# Editing a helical minibinder against an arthropod DUF4817 protein

An arginine sticks out from one helix of this binding site, placing a positive charge near a hydrophobic stretch rich in phenylalanine. It belongs to the target, a DUF4817 domain-containing protein from Arthropoda, paired here with a three-helix, 68-residue minibinder. All structures and binding effects below are computed, not measured at the bench.

Target sequence: MAEYTNAEKADMILAYGATDCNGRAAQRLYAERHPVRRTPAHTMFARLQQQLCETGSFQKAARNRDWTARTELNEEIVLDMVETTPSLSTRGIANEIGISYSSVWRILDDSALRPFHYQRVQSLKECDFAPRQAFSQWYLQQRIANPFFAASVLFTDVASFSREGIFNTRNSHSWAAANPHVTRTRAAQDRFLVNVWAGILGDHLIGPYILPDRLTGPRYLIFLEQVLPELLDSAHVTAATRTSMWFQQDGAPAHFSVSVRNHLDATCGERWIGRGGPVHWPPRSPDFSCLDYFFWGQMKSLVYETPVNSAEELVARISAAAGEIRNTPEMLSNVRRSMKRRCEACITCGGRQFEHLLCQQFFLLFFTFSFMIMHSS

Starting binder: MSEYQKQLDELTLQIGFAVRDGADEDEILKLMRKHRRVYMEAYRNGDKVEVPDELEDFQSIFYYRRFR

Folding the sequences together gives this model.
């Protein structure tokens, strides 16, 4: 059934008021006043008035009328909640009016139907879709077969930290670079860059380790042979954990060298994920790396809270930020749990970009959980 | 429900809306810093609080947009 316009709904409220809040009388009066319009059921007048009192908006009621089946509960619940519930929490939502949804859910319904605001997206090629689906299916199967699997994977990555750190087209921190009188030489003299390796294994943050140089195959092999064992020792990773853990690396050129792959075969056996490994890491997939999708962003948000004035200060801030992350309860375990949601979303999207689904699922789950709690008490 | 839990729930939803709607990035960072401060305050006071796992999804989407 087509939605009623806001003007039509306003006229319904006027008719309801004019008939002393009598729905049947309001229906007759509305039909008399507006003979060419579709006349609503007599029960709509009270529901509309109640929704307006509870939520302050007509828009949610109009959407609720377009959705009816309980079998589409997730989408209907979100639409209903956005239309009718103003609460930001689970309290009282079901009792608020109509579908007892928060004003948060009303806004969420608009967002669930619209794409994200303009943002940068990863560049995927069509040939990337199948490997991404294959990895997602494999990862989910490993979790089913072993509930400890996710915590047994050492996810690894390298990120760069610069003086500007948060520089982008909208960032005023690049004032000197935007000034036409600033020479390229002076801007380059003030720049510095620190490359950082880190890993996440269970609840352990491994490293961070400041890399002295850009990683080549030979330099990366030295890191794996001589530095990584010391980092695992420092994190108090037990020998039992090391013998059963998986090692994950992306497809960077240094990681693909024959000597690196031979080392991983010798030390991890079949338990490593990477380019040319027993389990293939999908190309162009930072959205599956908990370091890329969360950890580095969290680090950078802490490191660049205020301007950085020297490379020594940057290194000190990186160390401090890592300490804060270690001291934040449950953060690393929560990051790993997003991996499951990401793999599921990837399969749903056929290997394509899936981050828009992650936000949508949160809002849908929020409505469902709040409704069940309200009705179970 | 503790006062900390109420504050965290409100901040979580504010972050979710702000990320979804493409709000000012510095404003999103302020919300995230406030969330962390309230969370750590609750932890230091021994208060048990719950944060939905999906908050990391909002944070990760924002981080990808801002930091690549």
């Amino acid at each position: 059934m087509a939605e009623y316009t806001n003007a039509e709904k306003a006229d319904m409220i006027l008719a309801y008021g004019a008939t002393d809040c009598n729905g049947r009388a309001a229906q007759r009066l509305y039909a008399e006043r507006h003979p060419v319009r579709r006349t609503p059921a007599h029960t709509m007048f009270a529901r509309l008035q109640q929704q307006l009192c509870e939520t302050g908006s007509f828009q949610k009621a109009a959407r609720n009328r377009d959705w009816t089946a309980r079998t589409e509960l997730n989408e209907e619940i979100v639409l209903d909640m956005v239309e009718t519930t103003p609460s930001l929490s689970t309290r009282g939502i079901a009792n608020e009016i109509g579908i007892s949804y928060s004003s948060v859910w009303r806004i969420l319904d608009d967002s669930a139907l619209r794409p994200f605001h303009y943002q940068r997206v990863q560049s995927l090629k069509e040939c990337d879709f199948a490997p991404r689906q294959a990895f997602s299916q494999w990862y989910l199967q490993q979790r089913i077969a072993n509930p400890f699997f996710a915590a047994s994977v050492l996810f690894t990555d390298v990120a760069s930290f610069s003086r500007e750190g948060i520089f982008n087209t909208r960032n005023s921190h690049s004032w000197a670079a935007a000034n036409p009188h600033v020479t390229r030489t002076r801007a380059a003299q003030d720049r510095f860059l620190v490359n950082v390796w880190a890993g996440i294994l269970g609840d352990h943050l491994i490293g961070p380790y400041i890399l002295p140089d850009r990683l080549t195959g030979p330099r990366y092999l030295i890191f794996l042979e001589q530095v990584l064992p010391e980092l695992l020792d420092s994190a108090h990773v037990t020998a039992a954990t090391r013998t059963s853990m998986w090692f994950q690396q992306d497809g960077a050129p240094a990681h693909f060298s024959v000597s690196v792959r031979n080392h991983l075969d010798a030390t991890c056996g079949e338990r490593w994920i990477g380019r040319g490994g027993p389990v293939h890491w999908p190309p162009r997939s930072p959205d599956f790396s908990c370091l890329d999708y969360f950890f580095w962003g969290q680090m950078k948000s802490l490191v660049y809270e205020t301007p950085v004035n020297s490379a020594e200060e940057l290194v000190a801030r990186i160390s401090a930020a890592a300490g804060e992350i270690r001291n934040t309860p449950e953060m690393l375990s929560n990051v790993r749990r997003s991996m499951k949601r990401r793999c599921e979303a990837c399969i749903t999207c056929g290997g394509r970009q899936f981050e828009h689904l992650l936000c949508q699922q949160f809002f849908l789950l929020f409505f469902t959980f709040s409704f069940m709690i309200m009705h179970s008490s | 429900m503790s006062e900390y839990q109420k504050q965290l729930d409100e901040l979580t939803l504010q972050i979710g809306f702000a990320v979804r709607d493409g709000a000012d990035e510095d404003e999103i960072l302020k919300l995230m810093r406030k969330h962390r401060r309230v969370y750590m305050e609750a932890y230091r006071n021994g208060d048990k609080v719950e944060v939905p796992d999906e908050l990391e999804d909002f944070q990760s989407i924002f981080y990808y947009r801002r930091f690549r």

Each round edits the best design so far, and edited positions always belong to the binder.

## Round 1: E10D and F67L

The pair E10D and F67L appears detrimental to predicted binding and is dropped. Position 10, in helix 1, has no lasting target contact with either acid. F67, at the end of helix 3, lies against target I166, G297 and K300, and leucine keeps only the last two. Losing the ring's reach is the likelier cause, although the edits are not separated.

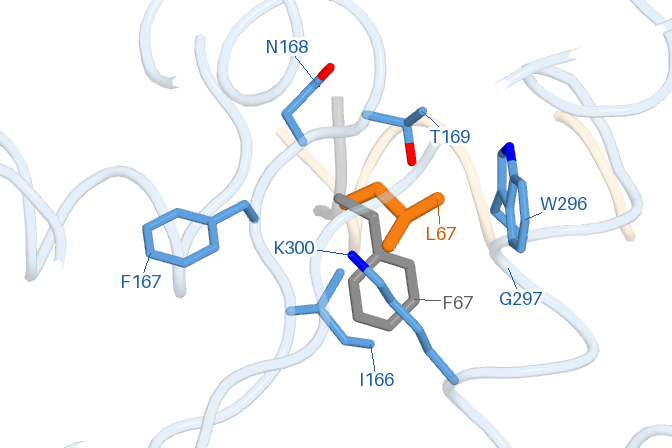
F67L, with the old side chain in gray, the new one in orange, and target residues including I166, G297 and K300 in blue. These views use one predicted model apiece and draw its polar contacts as dashes; the text counts only contacts that most of the models share.

## Round 2: Y39F and F67M

In silico, Y39F with F67M should sharply lower affinity, so the starting design stays. Binder Y39, in helix 2, rests on target T328 and P329 and hydrogen bonds to the P329 backbone. Phenylalanine lacks the hydroxyl for that bond, while methionine replaces the flat ring at 67 with a flexible chain. The variant cannot be placed reliably, and either loss could be responsible.

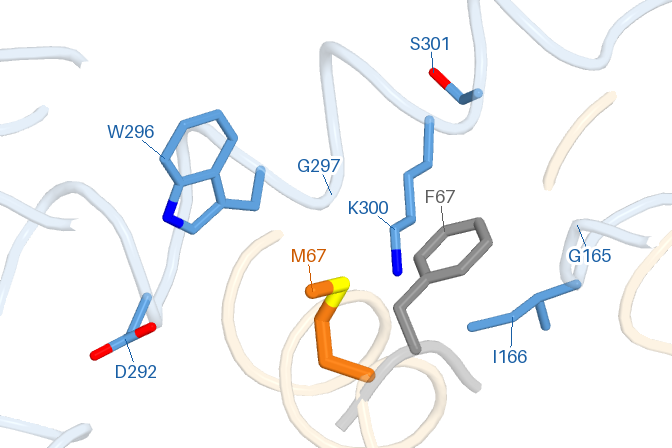
F67M beside target I166, W296, G297 and K300.

## Round 3: R33Y and Y43M

With R33Y and Y43M in place, the target is predicted to be engaged less well, and neither is kept. In helix 2, position 33 moves from target E305 to S301, and position 43 from target P329 to T328 and E330. The binder shifts, gaining helix 1 contacts but losing its R36 salt bridge to target E324 and its Y39 hydrogen bond. Those losses may outweigh the gains.

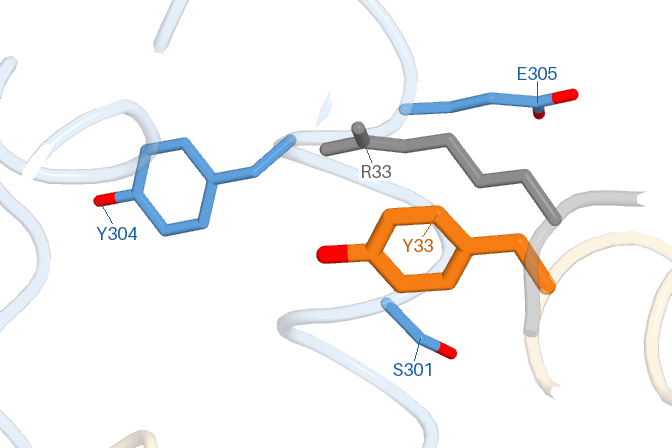
R33Y near target S301, Y304 and E305.

## Round 4: P52L and F67S

P52L with F67S appears strongly detrimental in the model, which finds no dependable bound arrangement, so both are discarded. Binder P52 sits in the loop before helix 3, touching target F362. Leucine may loosen that loop, and serine offers little to replace the phenyl ring against target I166, G297 and K300.

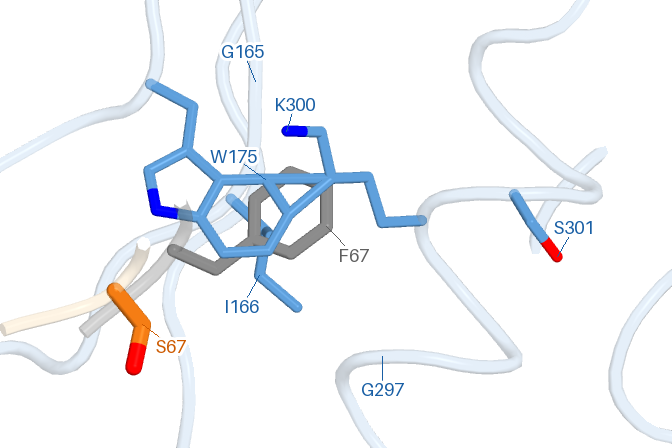
F67S with target I166, G297, K300 and S301.

## Round 5: D9N

Computationally, D9N should leave affinity about the same, and it is not adopted. Neither aspartate nor asparagine at this helix 1 position holds a steady contact with the target, which probably explains why removing the charge matters so little.

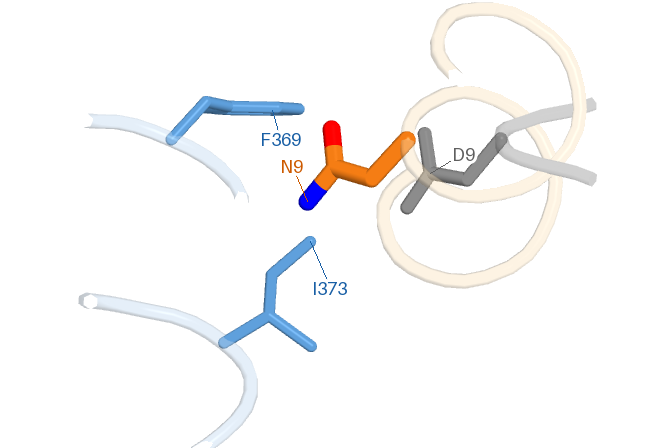
D9N shown with target F369 and I373.

## Round 6: F17Q

With F17Q in place, the modelled binder engages the target far better and becomes the best design so far. F17, in helix 1, has no stable partner, whereas glutamine lies against target F366. The binder also repositions: its V19 meets target F363, its R20 moves from target F363 to F366, and its R33 hydrogen bonds to target S301.

The gain plausibly comes from this reseating along the phenylalanine-rich helix. The binder's R36 salt bridge and Y39 bond to the target backbone disappear, as in round 3, so neither seems indispensable.

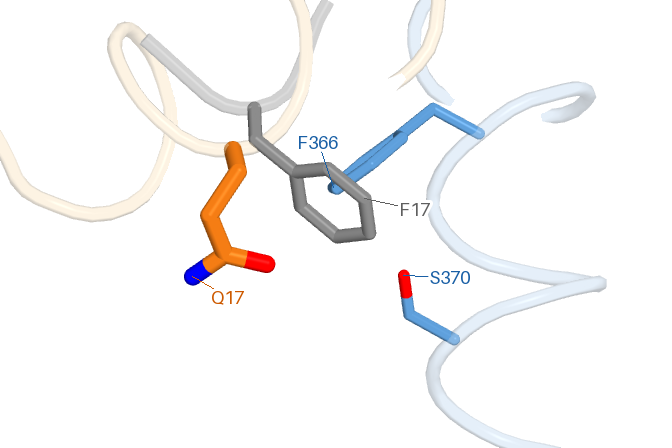
F17Q near target F366 and S370, with the old binder laid onto the new pose.

## Round 7: L55N and D57E

L55N plus D57E looks highly detrimental to predicted binding and is rejected. In helix 3, L55 touches target F362, while D57 hydrogen bonds to target S338, pairs with R341 and contacts L358. The variant has no trustworthy placement. Asparagine may suit the aromatic surface poorly, and glutamate's extra carbon may misalign the charge.

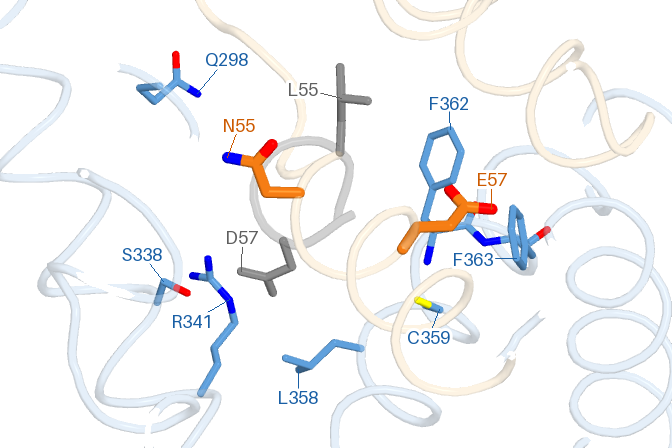
L55N and D57E, laid onto the earlier pose, with target S338, R341, L358 and F362.

## Round 8: Y43S and Y63L

In silico, Y43S with Y63L should greatly reduce affinity, so the pair is dropped. Binder Y43 covers target T328, P329 and E330, and binder Y63, in helix 3, lies across target G297, Q298 and S301. Glycine leaves backbone exposed, which a flat ring may cover better than branched leucine. With two rings removed and no reliable complex, this round cannot assign blame.

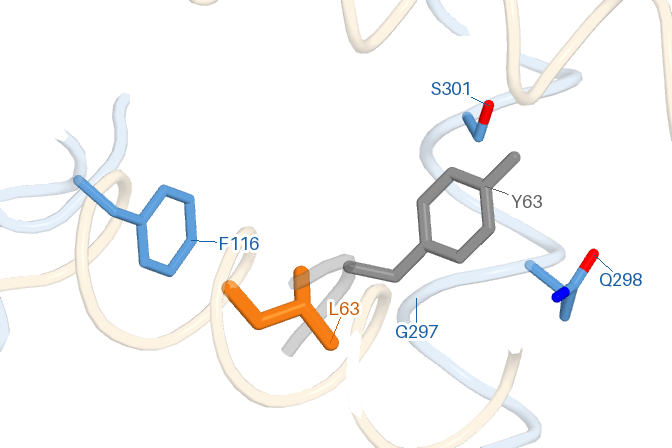
Y63L, laid onto the earlier pose, with target G297, Q298 and S301.

## Round 9: E25R and L29I

With E25R and L29I in place, predicted engagement is far worse, and neither carries forward. Both sit in helix 2, where E25 contacts target F116 and L29 only grazes target S301. Such modest contacts do not explain why the model can no longer settle on a binding position.

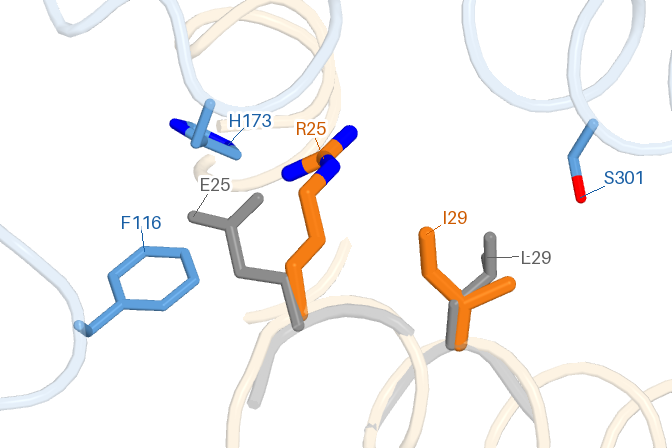
E25R and L29I, laid onto the earlier pose, with target F116, H173 and S301.

## Round 10: R20M and D57N

R20M with D57N appears to weaken computed binding and is set aside. In helix 1, methionine keeps the arginine's contact with target F366 but loses F367. Asparagine at 57 still reaches target S338 and L358 but, being neutral, loses the salt bridge to R341. Together with round 7, this suggests that both charge and length matter at 57, though neither round isolates it.

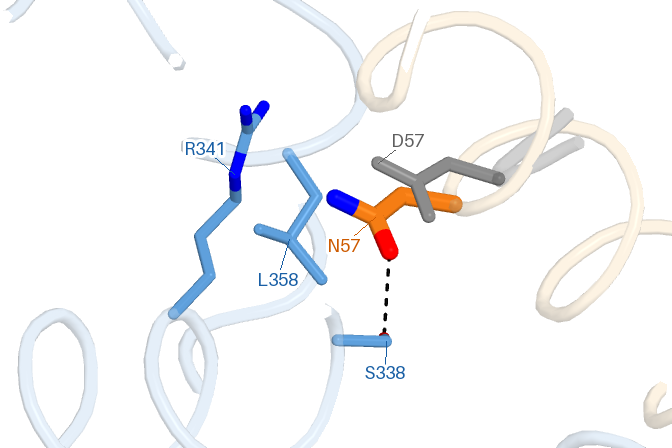
D57N among target S338, R341 and L358.

## Round 11: S60E and R65H

By calculation, S60E with R65H should raise affinity, and both join F17Q in the best design so far. In helix 3, S60 merely brushes the target. Glutamate reaches target Y293, hydrogen bonds to S338 and forms a salt bridge with R342, while binder D57 gives up its own bond to S338.

Histidine at 65 trades a salt bridge with target E355 for a hydrogen bond and close contact, and leaves target F116. Pairing a second target arginine with an acid is an attractive explanation, but the edits share the credit.

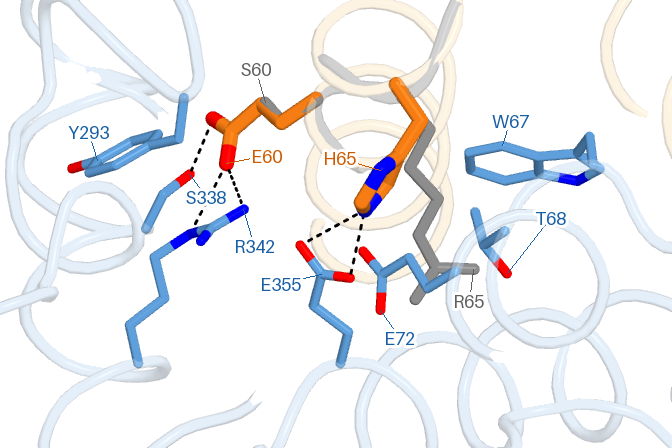
S60E and R65H with target Y293, S338, R342 and E355, the old binder laid onto the new pose.

## Round 12: Y43S and E56V

With Y43S and E56V in place, the target is expected to be engaged better, and both are carried forward. Serine exchanges the tyrosine's broad contact for a hydrogen bond to target E330. In helix 3, E56 only skims its neighbours, whereas valine settles against target N334. Binder M40 also gains target I325 and T328, perhaps because smaller side chains allow a closer fit.

Since Y43S is tolerated here, Y63L becomes the stronger suspect in round 8, although the surrounding design differs.

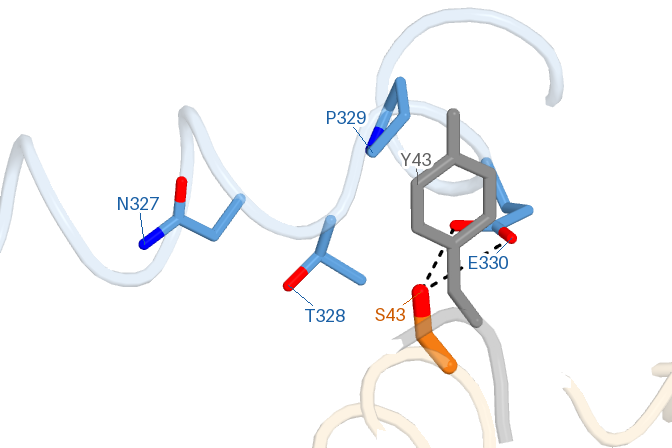
Y43S beside target N327, T328, P329 and E330.

## Round 13: D9L and D21S

D9L and D21S together appear inconsequential for predicted binding and are not kept. In helix 1, position 9 hardly reaches target F369 with either side chain, and position 21 has no persistent partner. As in round 5, peripheral positions seem tolerant.

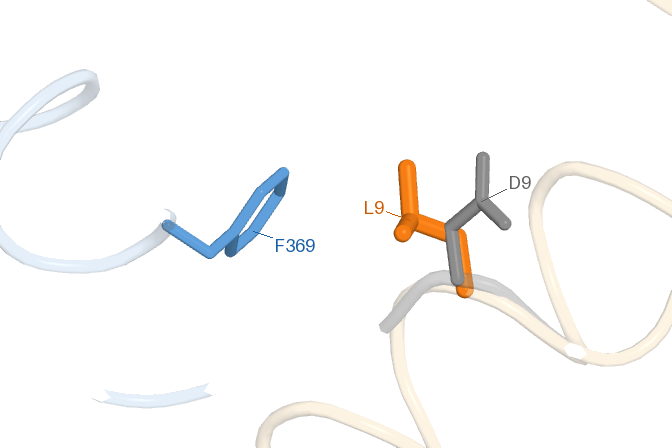
D9L next to target F369.

## Round 14: E25Q and E54Y

In silico, E25Q with E54Y should scarcely alter affinity, so the design is unchanged. Glutamine at 25 just brushes target P115. Tyrosine at 54, in helix 3, keeps target Q361, F362 and L365 and adds F366. However, binder L13 and Q17 lose target F369 and F366 respectively, which may cancel the gain.

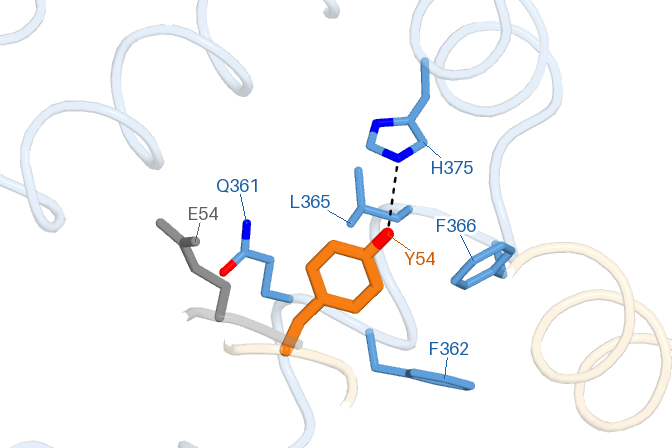
E54Y with target Q361, F362, L365 and F366.

## The resulting design and what the target wants

The overall best comes from round 12. It carries F17Q, Y43S, E56V, S60E and R65H, and is predicted to bind far better than the start, with a confidently modelled interface.

Final binder: MSEYQKQLDELTLQIGQAVRDGADEDEILKLMRKHRRVYMEASRNGDKVEVPDELVDFQEIFYYHRFR

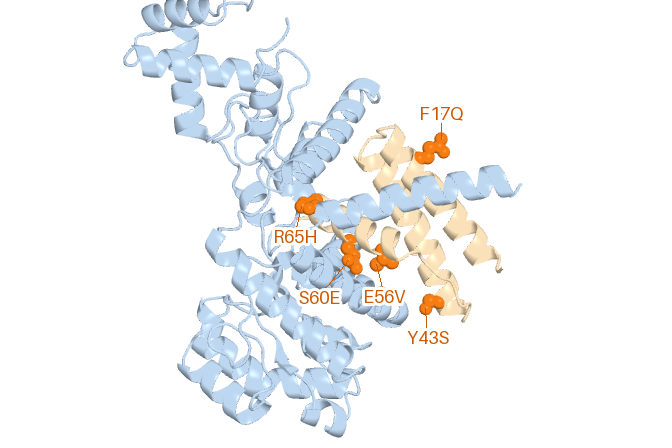
The final complex, with the target pale blue, the binder pale orange and side chains that differ from the start as orange spheres.

The predictions favor acids on helix 3 facing the target's arginines: binder D53 for R337 and R341, a short D57 for R341, and a longer E60 for R342. Beside them, hydrophobic binder L55, F58 and I61 cover the target patch of L358, C359 and F362, while binder H65 hydrogen bonds to target E355. Aromatic rings at binder 63 and 67 seem preferred along the target helix from G297 to S301.

On helix 1, binder L13, Q17, V19 and R20 line the target's phenylalanines, with glutamine at 17 the only gain traced to a single edit. Around target T328 to N334, the models favor binder Y39 and M40 alongside a small polar residue at 43 and a compact hydrophobic one at 56.

On the evidence of paired edits, they disfavor removing the rings at 63 or 67, lengthening or neutralizing D57, and making position 55 polar. Peripheral edits at 9 and 21 offer little predicted benefit.